Researcher: The target is a Post-SET domain-containing protein from an Actinomycetes bacterium: MIERKTVGNQVVVDERSARLAANEAVFRAGNELIGKATRGLSDRTEFLCECGDPHCFRRVELSAEEYEAVRSHPARFLVVPGHEDLTAGEVVVEERGQWTVVEKRGGEREIVERSNPRAS

The starting nanobody, numbered sequentially rather than by an antibody scheme, is: DVQLVESGGGSVQAGGSLRLSCAASGRTSDILLMAWFRQAPGKEREFVVAIPLSDGSTSYADSVKGRFTISVDNAKDTVYLQMNSLKPEDTAVYYCAALALYRETGSPFFYWGLGTQVTVSS

Structure prediction before any mutation:
């Protein structure tokens, strides 16, 4: 059982939030494949919104450098503006007009770090 | 441009096994990744397993590790989900999904099947 605790910016993980984090990790895995498949072909690439909603079909356009900056942190995710879910244990760390970067905190962070395709 | 058809769902008692199939058609050569999700009554759709077609580096949700195995038959553009040691909490509609990337446009698309029901009774 996950106990609710508020210490600074920590948020207690519930079952819905854990499920959402696992879904988001799948869209991140998809974006890793898109990045690999498109490397060197275009300056800008369309990536999937990583909000984890299976009914989200939105895309965001980033350069390879911009995408790599998001991936350089194992708990950061790329979403369409307004698709962040602050009740799901994440905070906004960057707003770029066309996309927003969120960072998972608390127990959900462990879920997404464990499934990170770039884990070392 | 990609259609996904699931089959193999049904009812089984706890401890039993089922094998789901997902046949892809259309522009299947553009598929980068196949996945299964599931949705239990009253809950949101959740990840089960994904397999990139390039290297087969499969990832499973923690709740199914060791019990479920995904496999791919590239000759038939079909993925299978072998589900063993089934539990009542595995009861859900299982959805096949595919990520495709069309090289001429650089555009990604995520496709879903219509789902197949799996019911596990105690």
């Amino acid at each position: 059982m996950i106990e609710r605790k508020t210490v600074g910016n920590q948020v207690v993980v519930d079952e819905r939030s854990a499920r959402l984090a696992a879904n988001e990790a799948v869209f991140r895995a998809g974006n890793e494949l898109i990045g690999k498949a498109t490397r060197g072909l275009s300056d800008r690439t369309e990536f999937l919104c990583e909000c984890g909603d299976p009914h989200c079909f939105r895309r965001v356009e980033l350069s390879a450098e911009e995408y790599e900056a998001v991936r350089s942190h194992p708990a950061r995710f790329l979403v369409v503006p307004g698709h962040e879910d602050l009740t799901a244990g994440e905070v906004v760390v960057e707003e770029r007009g066309q996309w927003t970067v969120v960072e998972k905190r608390g127990g959900e962070r462990e879920i997404v770090e464990r499934s990170n395709p770039r884990a070392s | 441009d990609v259609q996904l058809v699931e089959s193999g769902g049904g009812s089984v008692q706890a401890g039993g096994s089922l094998r789901l199939s997902c046949a892809a058609s259309g522009r299947t050569s553009d598929i980068l990744l196949m996945a299964w999700f599931r949705q239990a009554p009253g809950k949101e759709r959740e990840f089960v397993v994904a397999i990139p077609l390039s290297d087969g580096s499969t990832s499973y949700a923690d709740s199914v590790k060791g019990r479920f195995t995904i496999s791919v038959d590239n000759a038939k553009d079909t993925v299978y989900l072998q589900m063993n040691s089934l539990k009542p909490e595995d009861t859900a509609v299982y959805y096949c999904a595919a990520l495709a990337l069309y090289r001429e446009t650089g555009s990604p698309f995520f496709y879903w099947g219509l789902g197949t029901q799996v019911t596990v009774s105690s």

How does it sit?

Modeller: All structures and binding outcomes here are computed, not measured. The nanobody lies along a target helix. Its framework meets target Arg19, Asn23 and Val26, while CDR1 and CDR2 rest on target Leu33. CDR3 reaches from Ile34 on that helix to strand residues Glu46, Leu48 and Arg59.

Researcher: In the binder, Pro52 of CDR2 touches target Leu33. In CDR3, Leu101 grazes Ile34, Ala37 and Thr38, and Pro108 contacts Ile34, Glu46, Leu48 and Arg59. Does Pro52Asp/Leu101Trp/Pro108Trp strengthen or weaken the complex?

Modeller: It is predicted to weaken it greatly. Trp101 packs against target Ala37 and Thr38, and Trp108 adds Phe47, but the pose shifts and binder Ser107 loses its hydrogen bond to target Glu46. Two new indoles may be too much to accommodate together.

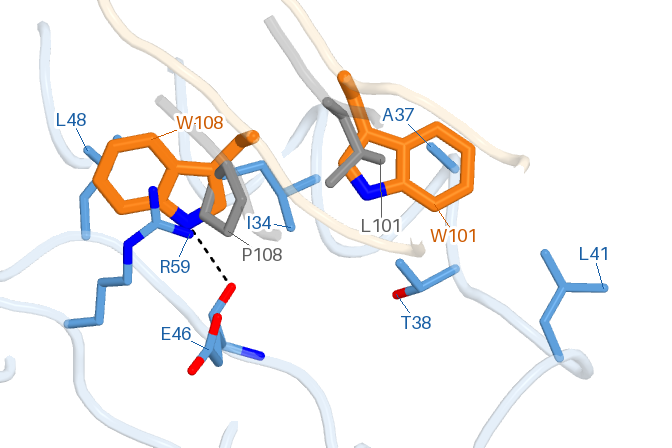
Pro108Trp and Leu101Trp near target Ile34, Ala37, Thr38 and Arg59, with old side chains gray, new ones orange and target residues blue. The close-ups each come from a single predicted structure, whose polar contacts are dashed; the text follows the consensus of the predictions, so the two can differ.

Researcher: Take that Ser107, bonded to target Glu46, along with the same two prolines. What happens to binding in Pro52Asp/Ser107Arg/Pro108Trp?

Modeller: It is predicted to go up, making this the current lead. Arg107 forms a salt bridge with target Glu46, despite Arg59 nearby. Trp108 spreads to Phe47 and Phe57 and hydrogen-bonds to the Glu46 backbone, while Asp52 stays on Leu33. Charge pairing and broader packing plausibly help, though neither is isolated.

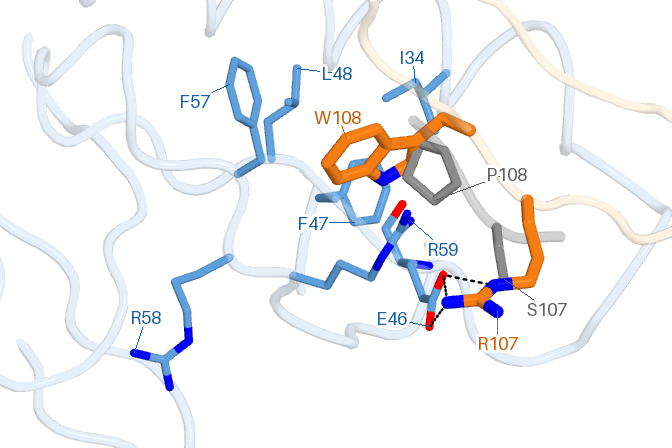
Pro108Trp and Ser107Arg near target Glu46, Phe47, Phe57 and Arg59.

Researcher: Binder Asp52 touches target Leu33, Leu99 sits on Gly30 and Ile34, and Phe109 brushes Arg59. Is binding lower or higher after Asp52Glu/Leu99Phe/Phe109Val?

Modeller: Much lower, by prediction, and no reliable pose emerges. A ring at 99 might crowd the helix, but that is conjecture.

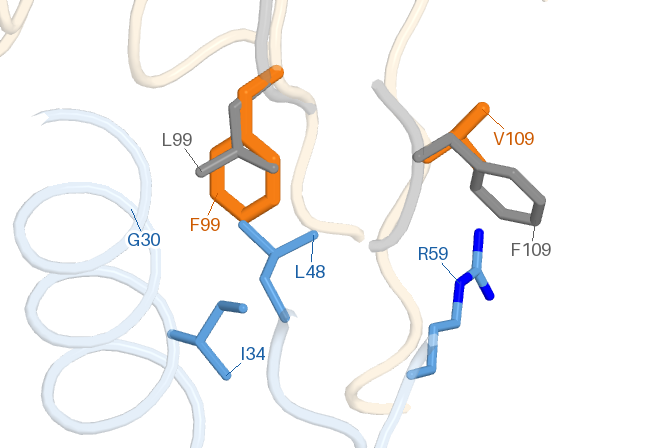
Leu99Phe and Phe109Val near target Gly30, Ile34, Leu48 and Arg59.

Researcher: CDR1's Leu32 and Leu33 both rest on the target's own Leu33, and binder Phe110 on target Phe57. Is Leu32Tyr/Leu33Phe/Phe110His likely to gain or lose affinity?

Modeller: Likely to lose a great deal. The model cannot place it with confidence. Aromatics may fit that helix surface less well than leucines.

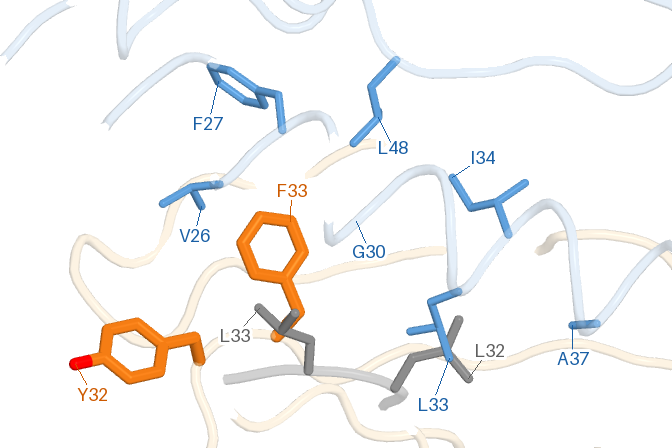
Leu33Phe and Leu32Tyr near target Gly30, Leu33 and Ile34.

Researcher: Binder Leu99 covers target Gly30 and Ile34, Gly106 skims Thr38, and Arg107 pairs with Glu46. Which way does affinity move with Leu99Ile/Gly106Ala/Arg107Tyr?

Modeller: Sharply downward in the prediction. Ile99 loses Gly30, Ala106 makes only glancing contact, and Tyr107 trades the salt bridge for a hydrogen bond and packing on Arg59. Trp108 also leaves target Phe57. Looser packing and the lost charge may both matter.

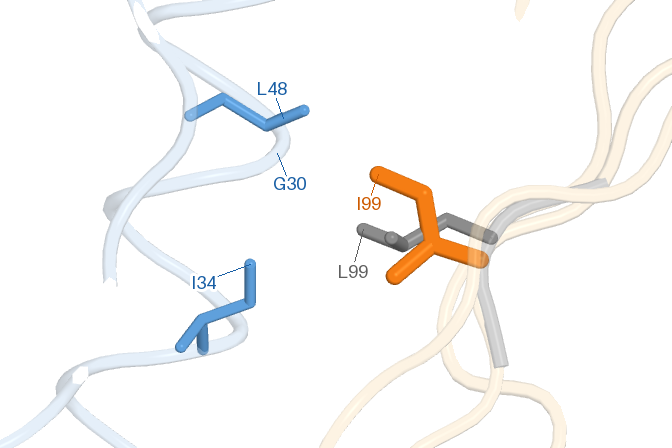
Leu99Ile near target Gly30, Ile34 and Leu48.

Researcher: Binder Ser54 has no steady contact, Leu101 lies on target Ala37 and Thr38, and Trp108 spans helix and strands. Is Ser54Arg/Leu101Gly/Trp108Ala an improvement or a regression?

Modeller: A large predicted regression, in a different pose. Arg54 reaches target Ala37, Gly101 barely meets Ser42, and Ala108 makes backbone hydrogen bonds with Arg44 and Glu46. Removing two hydrophobic side chains together probably unseats CDR3.

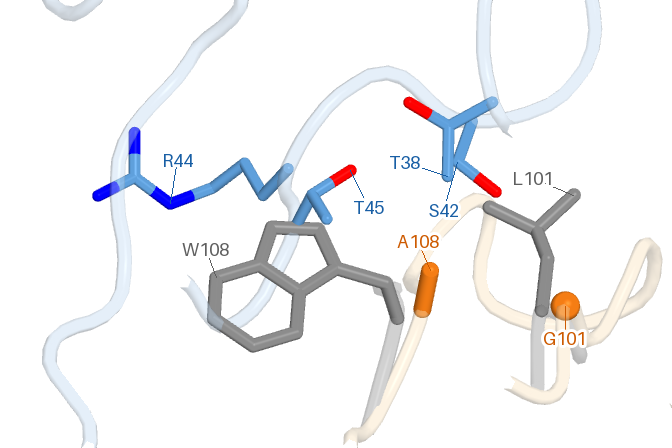
Trp108Ala and Leu101Gly near target Thr38, Ser42, Arg44 and Thr45, with the old binder overlaid on the new pose.

Researcher: Binder Trp108 touches target Ile34, Glu46, Phe47, Leu48, Phe57 and Arg59. Does Trp108Ile alone strengthen or weaken the complex?

Modeller: It weakens it considerably in the model. Isoleucine keeps most neighbours but misses Phe57, and has no ring nitrogen to donate a hydrogen bond. Hydrophobicity alone seemingly cannot replace the indole.

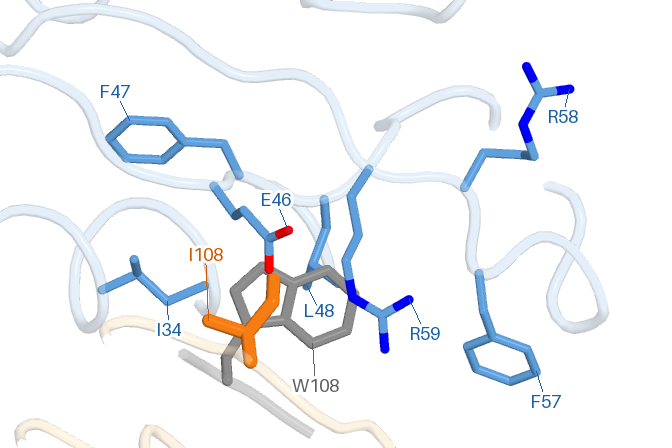
Trp108Ile near target Ile34, Phe47, Leu48 and Phe57.

Researcher: Beside that same Trp108, binder Phe110 meets target Phe57, while Arg103 grazes Ala37 and Leu41. What happens to binding in Arg103Ile/Trp108Tyr/Phe110Glu?

Modeller: It likely falls steeply. With no dependable pose, contacts cannot explain why, though a carboxylate would be a poor partner for Phe57.

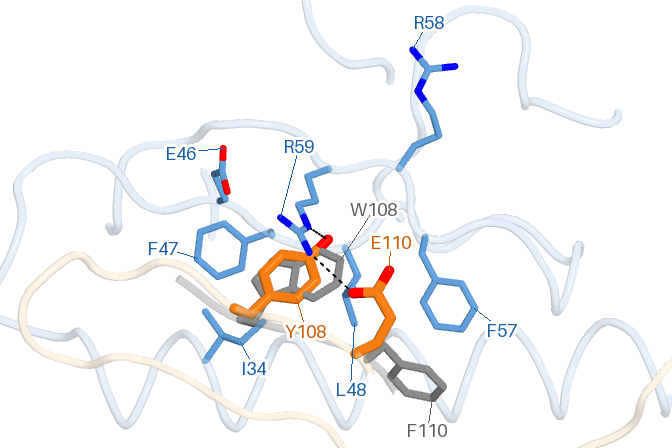
Trp108Tyr and Phe110Glu near target Leu48, Phe57 and Arg59.

Researcher: Binder Leu53 has no lasting contact, Gly106 skims target Thr38, and Trp108 still spans helix and strands. Is binding lower or higher after Leu53Val/Gly106Leu/Trp108Ser?

Modeller: Higher, as predicted, so this mutant becomes the current lead. Leu106 packs against target Thr38 and Leu41, while Val53 stays uninvolved. Ser108 keeps only Ile34 and the backbone bond to Arg59, and binder Leu99 gains target Leu48. The new hydrophobic contact at 106 may outweigh the lost indole.

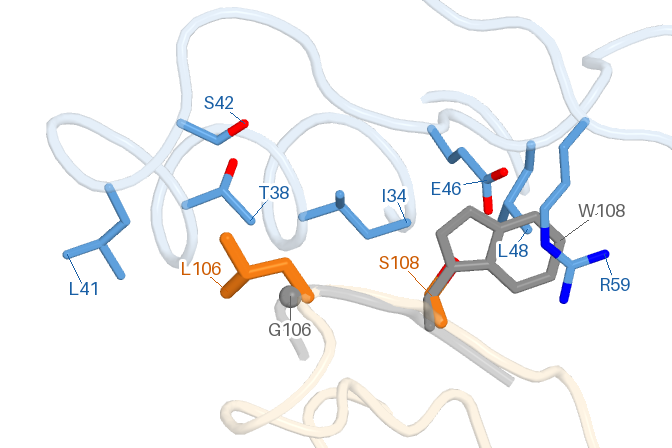
Trp108Ser and Gly106Leu near target Ile34, Thr38, Leu41 and Arg59.

Researcher: Binder Leu106 now covers target Thr38 and Leu41, Ser108 touches Ile34, and Phe109 brushes Arg59. Is Leu106Trp/Ser108Arg/Phe109Arg likely to gain or lose affinity?

Modeller: Likely to lose heavily, and its placement is uncertain. Three consecutive arginines near target Arg59 could be repelled, or Trp106 could be too bulky.

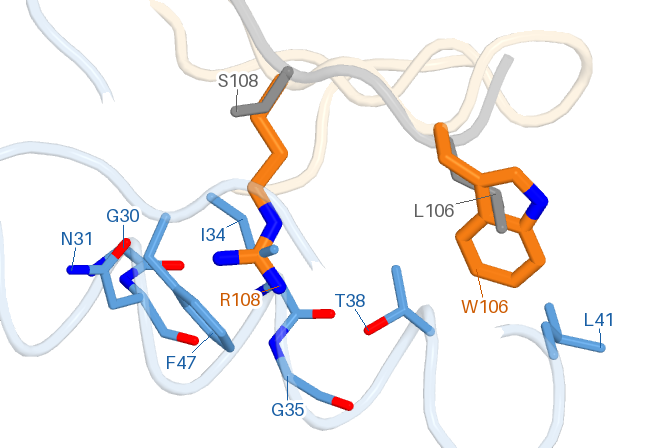
Ser108Arg and Leu106Trp near target Ile34, Thr38 and Leu41, with the mutant overlaid on the earlier pose.

Researcher: Binder Leu99 contacts target Gly30, Ile34 and Leu48, Leu101 contacts Ala37 and Thr38, and Phe109 remains marginal. Which way does affinity move with Leu99Tyr/Leu101Val/Phe109Gln?

Modeller: Far downward, computationally, without a trustworthy pose. Tyrosine may overfill the space over Gly30, while valine may fall short of the helix.

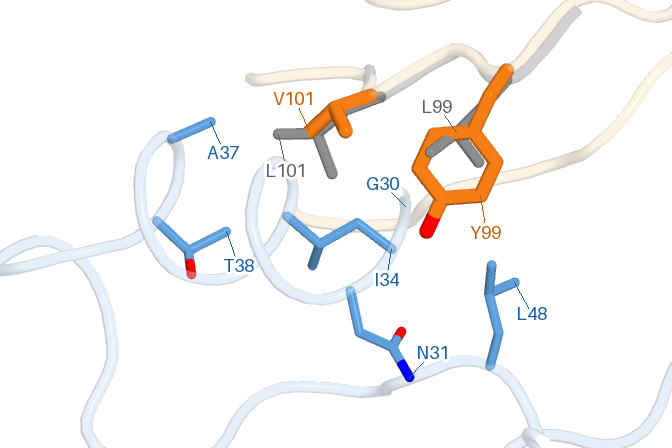
Leu99Tyr and Leu101Val near target Gly30, Ile34, Ala37 and Thr38, with the mutant overlaid on the earlier pose.

Researcher: Binder Ser108 touches target Ile34 and bonds through its backbone to Arg59. Is Ser108Trp an improvement or a regression?

Modeller: A predicted improvement, and now the current lead. Trp108 regains target Glu46, Phe47, Leu48 and Phe57, packs on Arg59 and hydrogen-bonds to the Phe47 backbone. Binder Arg107 also settles against Glu46 and Arg59. This single substitution shows tryptophan is preferred to serine, suggesting the earlier serine mutant gained through its other changes.

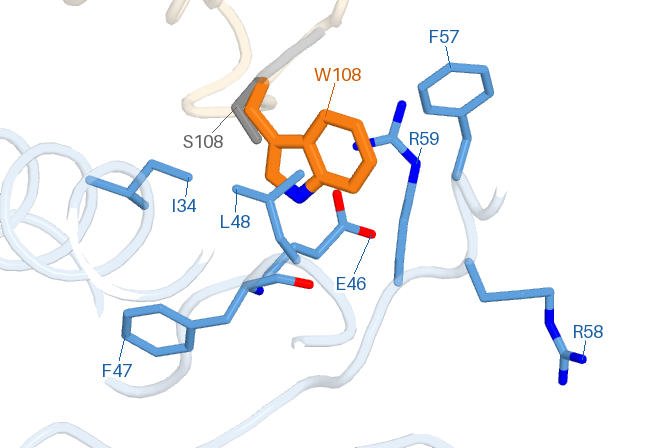
Ser108Trp near target Ile34, Phe47, Leu48 and Phe57.

Researcher: Binder Leu32 touches target Leu33 and Ile34, Ala50 grazes Val26, and Phe110 meets Phe27 and Phe57. Does Leu32Ile/Ala50Ser/Phe110Gly strengthen or weaken the complex?

Modeller: Neither, by prediction, so the current lead stays. Ile32 keeps only Leu33, Ser50 still grazes Val26, and Gly110 hardly reaches Phe57. Trp108 also loses its bond to target Phe47. The contacts don't explain this tolerance, but the ring at 110 appears dispensable here.

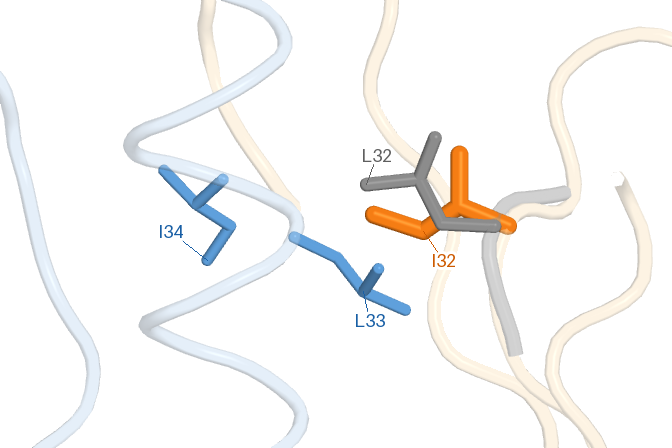
Leu32Ile near target Leu33 and Ile34.

Researcher: Binder Asp52 rests on target Leu33, Arg107 pairs with Glu46, and Trp108 reaches from Ile34 to Phe57. What happens to binding in Asp52Val/Arg107Tyr/Trp108Tyr?

Modeller: It likely drops a long way, and no convincing pose forms. Giving up both the salt bridge and the indole is a plausible cause.

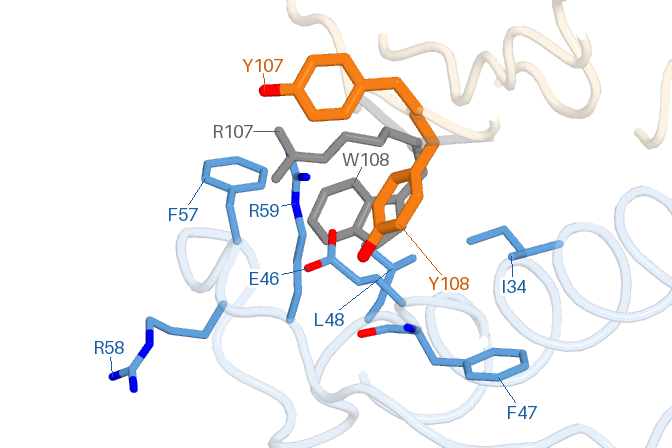
Trp108Tyr and Arg107Tyr near target Glu46, Phe47, Phe57 and Arg59.

Researcher: Binder Leu33 meets target Leu33, Leu99 covers Gly30, Ile34 and Leu48, and Leu101 covers Ala37 and Thr38. Is binding lower or higher after Leu33Ile/Leu99Ile/Leu101Ser?

Modeller: Predicted to be much lower, with the pose unresolved. Branching near the backbone and a small polar serine may spoil the fit along the helix.

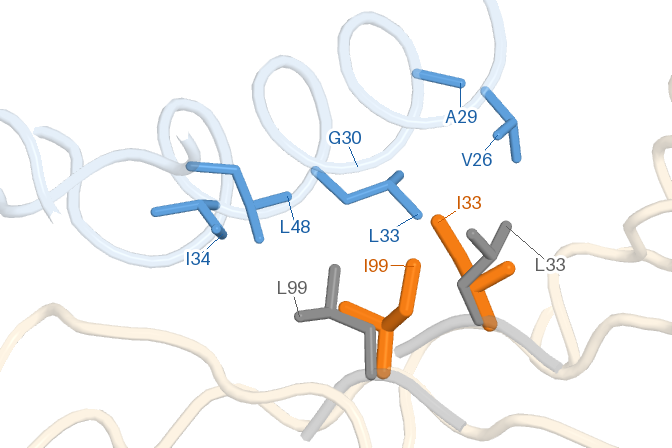
Leu99Ile and Leu33Ile near target Gly30, Leu33 and Ile34, with the mutant overlaid on the earlier pose.

Researcher: Which design is best overall?

Modeller: The one carrying Pro52Asp/Leu53Val/Gly106Leu/Ser107Arg/Pro108Trp, with a confidently modelled interface and far better predicted binding than the start: DVQLVESGGGSVQAGGSLRLSCAASGRTSDILLMAWFRQAPGKEREFVVAIDVSDGSTSYADSVKGRFTISVDNAKDTVYLQMNSLKPEDTAVYYCAALALYRETLRWFFYWGLGTQVTVSS

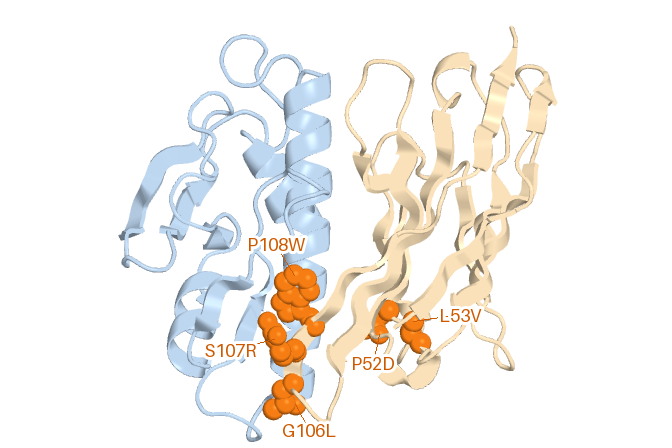
The final complex, with the target pale blue, the binder pale orange and side chains that differ from the start as orange spheres.

Researcher: What does this target want from a binder?

Modeller: The predictions favor a hydrophobic CDR3 across the helix and strands. Tryptophan at binder 108, reaching from target Ile34 to Phe57, has the clearest support. They also favor Leu106 on target Thr38 and Leu41, and Arg107 opposite Glu46, though neither is tested alone. The framework supplies backbone bonds to target Asn23 and salt bridges to Glu15 and Arg114.

Keep binder Leu33, Leu99 and Leu101 against the helix. Every mutant changing one of them fares much worse, although always alongside other substitutions. Positions 32, 50 and 110 tolerate some change. The predictions argue against aromatics at 99, isoleucine at 108, and trading Arg107 for tyrosine or crowding it with more arginines.